Biochemist: A leucine sits among charged side chains on a helix of our target, large ribosomal subunit protein eL14 from Methanococcus maripaludis. A nanobody is modelled against it.

Target sequence: MAAIEVGRVCIKTLGREAGNTCVIVEVLDKNFVVIDGSVKRRRCNLKHVEPTDKKVDLEKAASTEEVKLALDAAGLL

Starting nanobody: QVQLVETGGGLVQPGGSLRLSCTASGFTSKNGIMYWVRQAPGKGLEWLSGIFSRTGGKSYARSVKGRFTISRDNAKNTLYLQMNSLQPDDTAVYFCVKADYDSETGRIIRYWGQGTQVTVSS

Structure prediction before any mutation:
Amino acid sequence: MAAIEVGRVCIKTLGREAGNTCVIVEVLDKNFVVIDGSVKRRRCNLKHVEPTDKKVDLEKAASTEEVKLALDAAGLL
Amino acid sequence: QVQLVETGGGLVQPGGSLRLSCTASGFTSKNGIMYWVRQAPGKGLEWLSGIFSRTGGKSYARSVKGRFTISRDNAKNTLYLQMNSLQPDDTAVYFCVKADYDSETGRIIRYWGQGTQVTVSS
Repeated sequence: MAAIEVGRVCIKTLGREAGNTCVIVEVLDKNFVVIDGSVKRRRCNLKHVEPTDKKVDLEKAASTEEVKLALDAAGLL
Repeated sequence: QVQLVETGGGLVQPGGSLRLSCTASGFTSKNGIMYWVRQAPGKGLEWLSGIFSRTGGKSYARSVKGRFTISRDNAKNTLYLQMNSLQPDDTAVYFCVKADYDSETGRIIRYWGQGTQVTVSS
């Protein structure tokens, strides 16, 4: 089972960016995370992402630039 | 202009260790990521490990976590990959890569070394 944590690669499932690859950059509470990647960085309800079994390693306060570089290096961008 | 040169490849027996080096010239950016990839005979590229220029944060592919260690010596402008417990499946050409994000275009710019051969064989 894929844990909800910083670095978890997800697919956005709702809205105009549905289908796009993203990564959790911050866990806010049981319902909300901050995502970034092939989506604009923003707060997001966990119902609107599908976690994958893939992770990238990110430091705290990772910038959008660093998120995109990590995803690219992993072949996910 | 960034140039990357890998060294440290060679022939090693199973269970052995090797340390790869990647010396960068023309590199002064605090942004971006440097990483190692490898290409085994007849296979595609496999990402192994990376280090962020700004933070020094490190990441590893699951296949090498615990066996490989990435590090950097800023005084020598050199990236290292310490490879322990090598197995025949680790035989490949190993490449050093630097990737920068170009904020003007939104594109990633990649610089590649020429690669260094690692052969793990009895």

Structural biologist: That leucine is L69, flanked on the target helix by E65, E66, K68, D72 and A73, with D57, L58 and E59 in a neighboring loop. Every structure and binding effect we discuss is computed, not measured.

Biochemist: The starting design is our baseline until something beats it. Round one is F52L/T55S, in CDR2. F52 rests on target E66 and A70, while T55 grazes target E59 and E66. Is predicted binding impaired?

Structural biologist: Yes, impaired. No reliable pose emerges, so the contacts cannot tell us why.

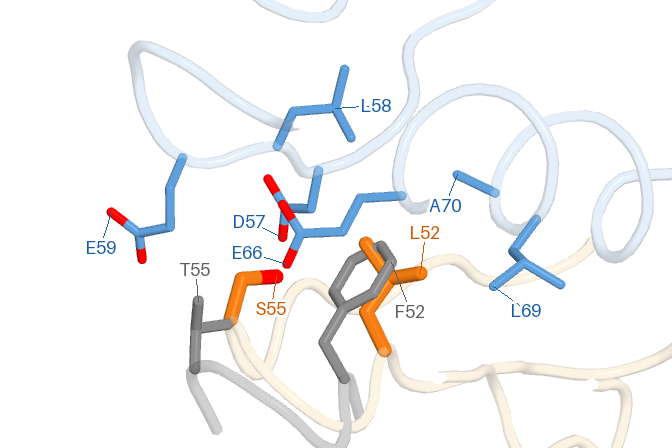
F52L/T55S, with old side chains in gray, new ones in orange and target residues, including E59, E66 and A70, in blue. In every panel, a dashed line is a polar contact in that particular model; the text follows the consensus of the predictions, so the two can differ.

Biochemist: In N31Y/F52Y, F52 gains a hydroxyl, and tyrosine replaces the CDR1 asparagine lying against target E65. Is the variant expected to hold on as well as before?

Structural biologist: No, less well, and its placement is uncertain. The larger side chains may crowd the helix, but I cannot separate their effects.

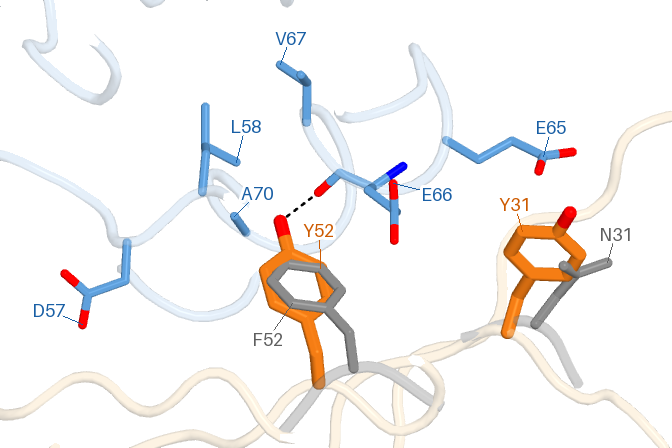
N31Y/F52Y, shown with target residues including E65, E66 and A70.

Biochemist: Take N31S/I33E/G57V/R107E. N31 meets target E65, I33 in CDR1 covers target L69, G57 in CDR2 brushes target E59, and R107 in CDR3 has no steady partner. What is the expected outcome?

Structural biologist: Likely comparable to the baseline, which stays. S31 and the G32 backbone hydrogen-bond to target E65, E33 lies on target L69, V57 meets target D57 and E59, and E107 remains free. F52 adds contact with target L58 and L69, but Y35 leaves target A73 and Y101 leaves target L69. Gains and losses may cancel.

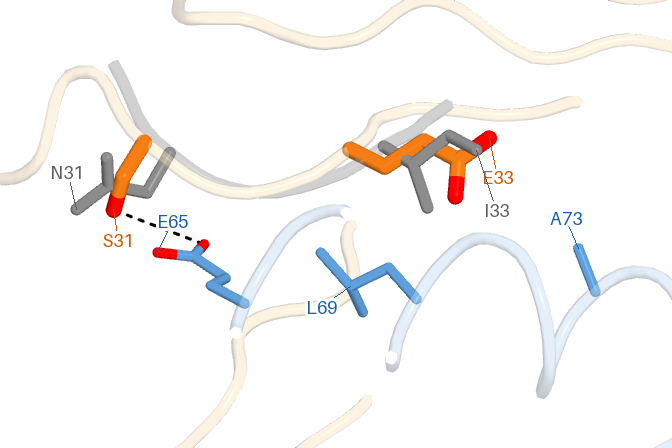
I33E and N31S, with target E65, L69 and A73.

Biochemist: I33F/Y35I changes the CDR1 residues that touch target L69 and A73, respectively. Tighter or looser in the prediction?

Structural biologist: Neither, really, so it is not kept. F33 spans target L69 and A73, perhaps compensating for I35, which makes no lasting contact. N31 and S59 gain hydrogen bonds to target E65 and D57, while W47 slips off target A73 and I108 off target L69.

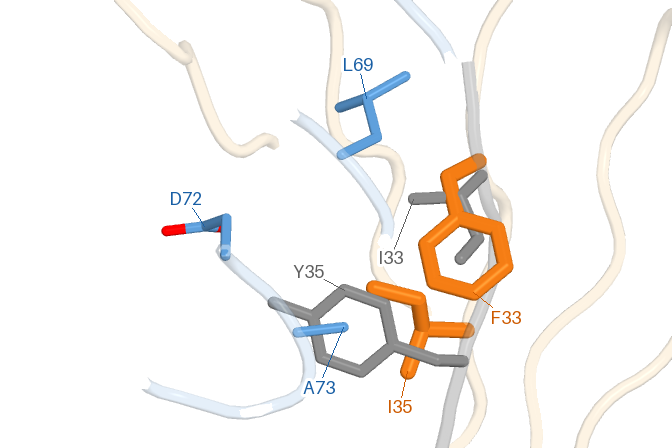
I33F/Y35I, with target L69, D72 and A73.

Biochemist: Round five is G32R/Y101D. G32 in CDR1 just reaches target L69, and Y101 in CDR3 lies across target E65, K68 and L69. The predicted consequence?

Structural biologist: Decline. There is no dependable pose. Plausibly, aspartate gives up a broad aromatic surface and brings negative charge near target E65, though arginine may also be too large for the glycine's place.

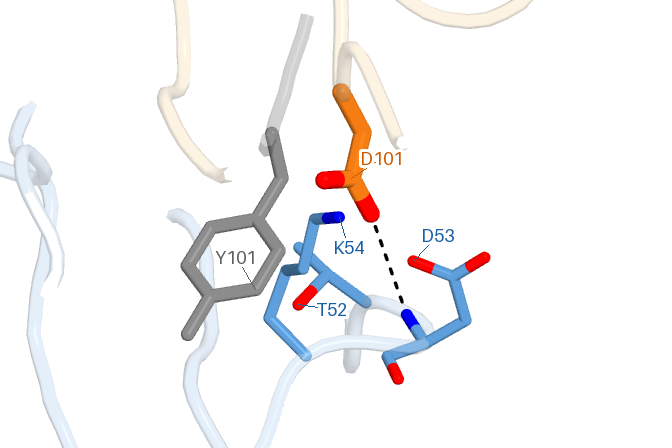
Y101D, with the old binder laid onto the new pose and target T52, D53 and K54 drawn.

Biochemist: G32L/R110Y replaces that same glycine, plus the CDR3 arginine that forms a salt bridge with target D72. Does it impair modelled binding?

Structural biologist: It does, and the binding mode is left unclear. Tyrosine cannot supply the positive charge for that bridge, but added bulk at binder position 32 is again a suspect.

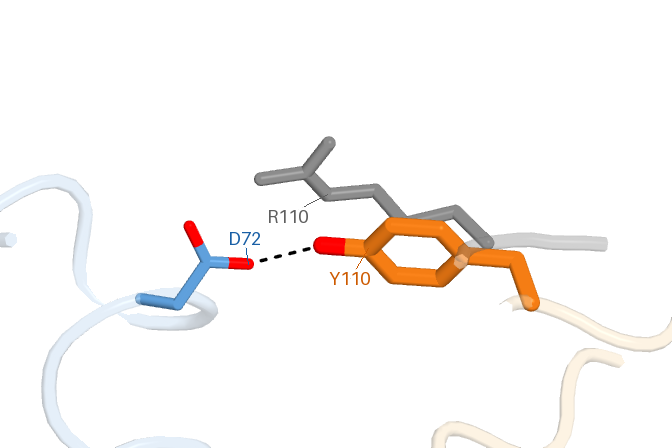
R110Y, with target D72.

Biochemist: Now N31S/F52L/T55S/G57V. On the target, N31 contacts E65, F52 contacts E66 and A70, T55 skims E59 and E66, and G57 skims E59. Should this variant still hold on as well?

Structural biologist: Yes, and it is predicted to hold even better, so it becomes the baseline. S55 rests on target E59 and hydrogen-bonds to target E66 through both side chain and backbone. L52 stays on that glutamate, although R54 loses its salt bridge to it. V57 lies against target D57 and E59, S59 gains a hydrogen bond to target D57, and S31 only brushes target E65.

F52L/T55S alone did worse, so its effect depends on N31S, G57V or both. Perhaps valine seats CDR2 against the target loop, positioning the small serine to bond.

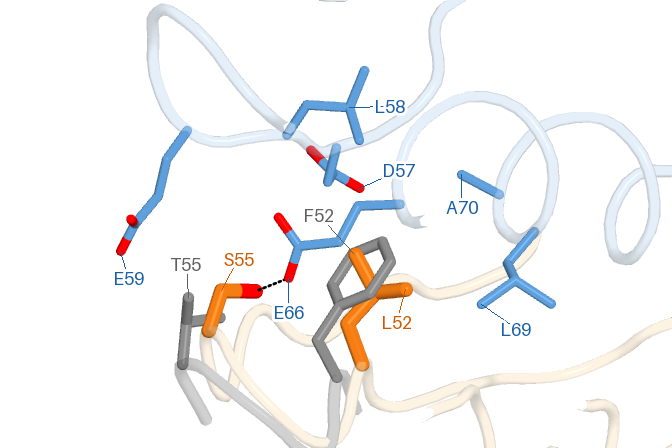
F52L and T55S, with target residues including D57, E59 and E66.

Biochemist: On that baseline, S31I/Y101R alters the serine near target E65 and the tyrosine covering target E65, K68 and L69. How should binding compare?

Structural biologist: Likely much impaired, with no trustworthy pose. Y101 has now given way to either charge in poorer designs, suggesting that its ring matters, though neither mutation came alone.

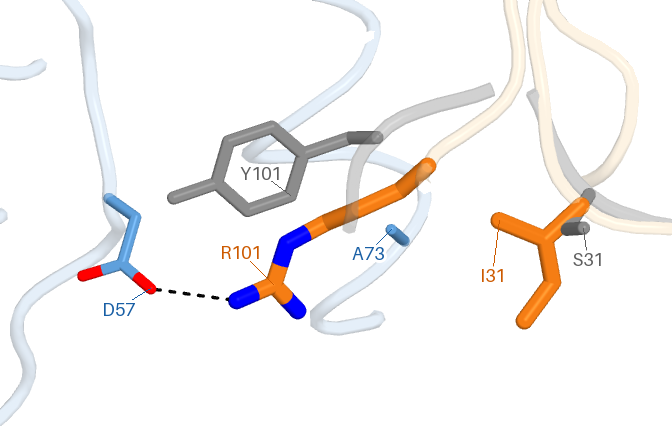
S31I/Y101R, with the old binder laid onto the new pose and target D57 and A73 drawn.

Biochemist: What about K58I/I108P? K58 in CDR2 hardly reaches target D57, while I108 in CDR3 sits against target K68, L69 and D72. Is computed binding tighter or looser?

Structural biologist: Far looser, and the nanobody finds no convincing position. Proline probably removes isoleucine's hydrophobic cover and constrains the CDR3 backbone, although K58I may contribute.

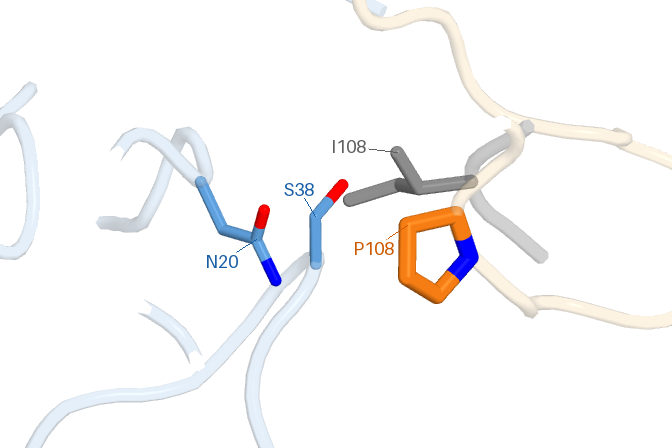
I108P, with the old binder laid onto the new pose and target N20 and S38 drawn.

Biochemist: Round ten is S53L/G106K, in CDR2 and CDR3. Neither old residue touches the target consistently. A verdict on the predicted effect?

Structural biologist: Improvement. Both mutations join the baseline. Neither L53 nor K106 makes a steady contact either, so the contacts do not explain it. Loop shape, or extra positive charge near an acidic site, is only a guess.

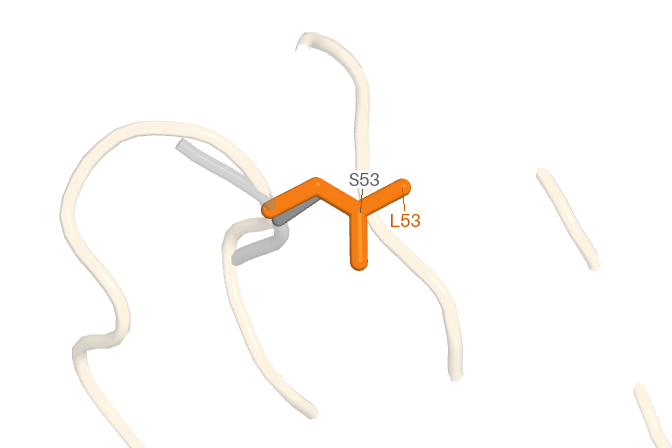
S53L, with no target residue close enough to be drawn.

Biochemist: Consider Y35F/S55R/S59K/Y101I. Y35 touches target A73, S55 and S59 hydrogen-bond to target E66 and D57, and Y101 covers target E65, K68 and L69. Is binding predicted to suffer?

Structural biologist: Yes, severely, and no clear pose remains. Positive charges might seem suited to those acids, but long side chains may not fit where serines bond at close range. Losing the Y101 ring could equally be responsible.

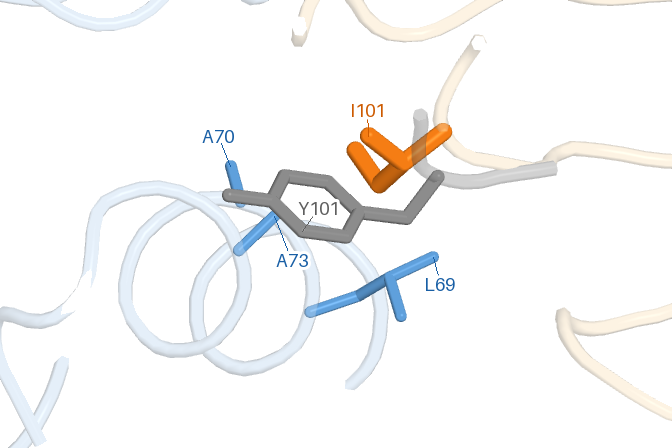
Y101I, with the old binder laid onto the new pose and target L69, A70 and A73 drawn.

Biochemist: L53T/S55T changes the leucine with no regular partner and the serine bonded to target E66. Does the modelled variant hold on as well as before?

Structural biologist: No, far less well. T53 has no steady contact, T55 merely grazes target E59 and E66, and G32 loses a backbone hydrogen bond to target E65. New contacts from I33 to target A73, and from framework W47 to target A73 and A74, do not compensate. Threonine's extra methyl may spoil the bonding geometry, though L53T could share the blame.

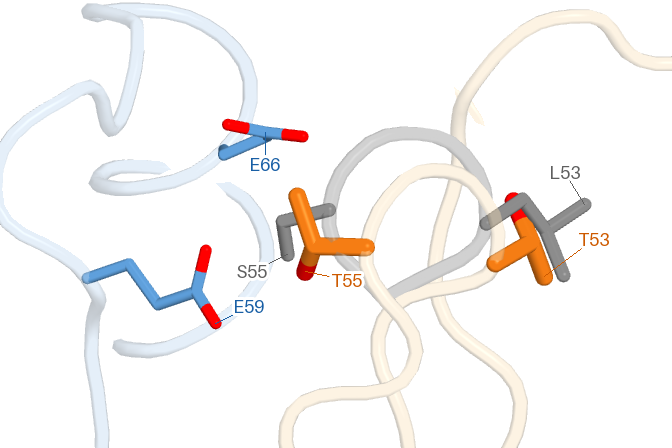
L53T/S55T, with target E59 and E66.

Biochemist: For L52F/R110K, L52 rests on target E66 and R110 pairs with target D72. What do you expect relative to the baseline?

Structural biologist: Likely impaired. K110 keeps the salt bridge, and F52 touches target E66 and A70. However, the S55 side chain switches its hydrogen bond from target E66 to E59, R54 forms a salt bridge with target E59, and S31 and G32 lose hydrogen bonds to target E65. The larger ring may be displacing the binder's loops.

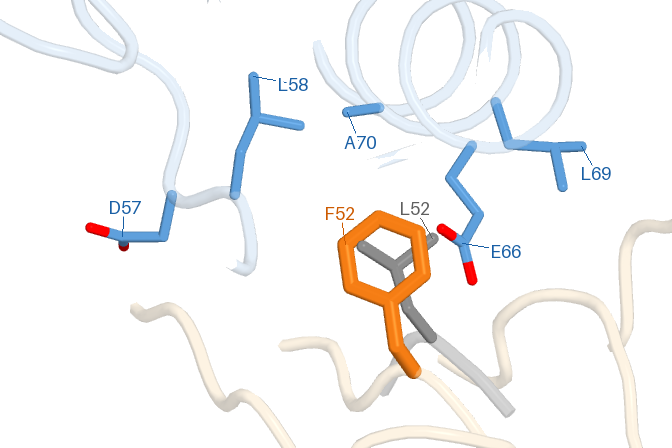
L52F, with target residues including E66, L69 and A70.

Biochemist: And I33M/R110K, where I33 lies on target L69 and R110 bridges to target D72? Tighter or looser, as predicted?

Structural biologist: Much tighter, making it the new baseline. M33 reaches both target L69 and A73, and K110 retains the bridge, although S31 loses its hydrogen bond to target E65 and Y35 leaves target A73. Because R110K also appeared in a poorer design, I suspect flexible methionine fitting the hydrophobic patch, but no variant isolates it.

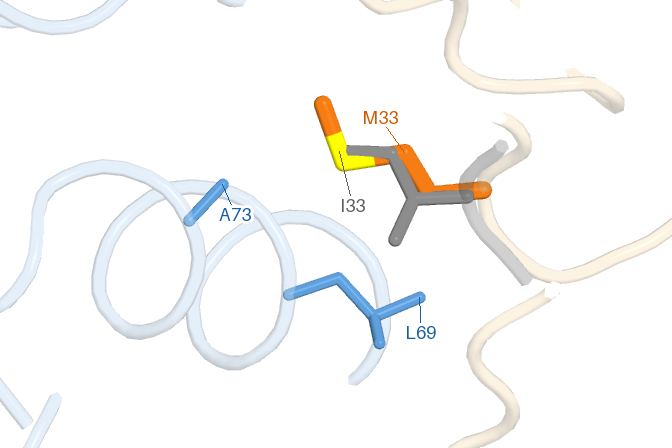
I33M, with target L69 and A73.

Biochemist: Which design is best overall?

Structural biologist: That one, which carries N31S/I33M/F52L/S53L/T55S/G57V/G106K/R110K. Its modelled interface is confident, and it is predicted to bind far better than the start.

Final sequence: QVQLVETGGGLVQPGGSLRLSCTASGFTSKSGMMYWVRQAPGKGLEWLSGILLRSGVKSYARSVKGRFTISRDNAKNTLYLQMNSLQPDDTAVYFCVKADYDSETKRIIKYWGQGTQVTVSS

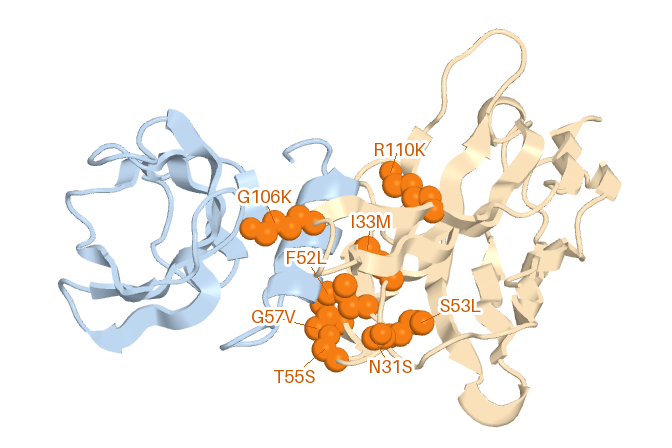
The whole final complex, with the target in pale blue, the binder in pale orange and side chains that differ from the start as orange spheres.

Biochemist: So what does this target want from a binder?

Structural biologist: The predictions favor hydrophobic cover around target L69: methionine at binder position 33, an aromatic ring at 101 and isoleucine at 108. Around that patch, they favor partners for the target's acids: the G32 backbone for E65, a small serine at 55 for E66, serine at 59 for D57, and lysine or arginine at 110 for D72. In CDR2, L52 and S55 are favored in the company of V57, which lies along the target loop. Binder L53 and K106 are favored as a pair, for reasons unknown.

Since the mutations came in groups, the warnings are tentative. The predictions argue against bulk at binder position 32, restoring a ring at 52 beside S55, threonine at 55, long basic residues at 55 and 59, proline at 108, and giving up either the ring at 101 or the charge at 110.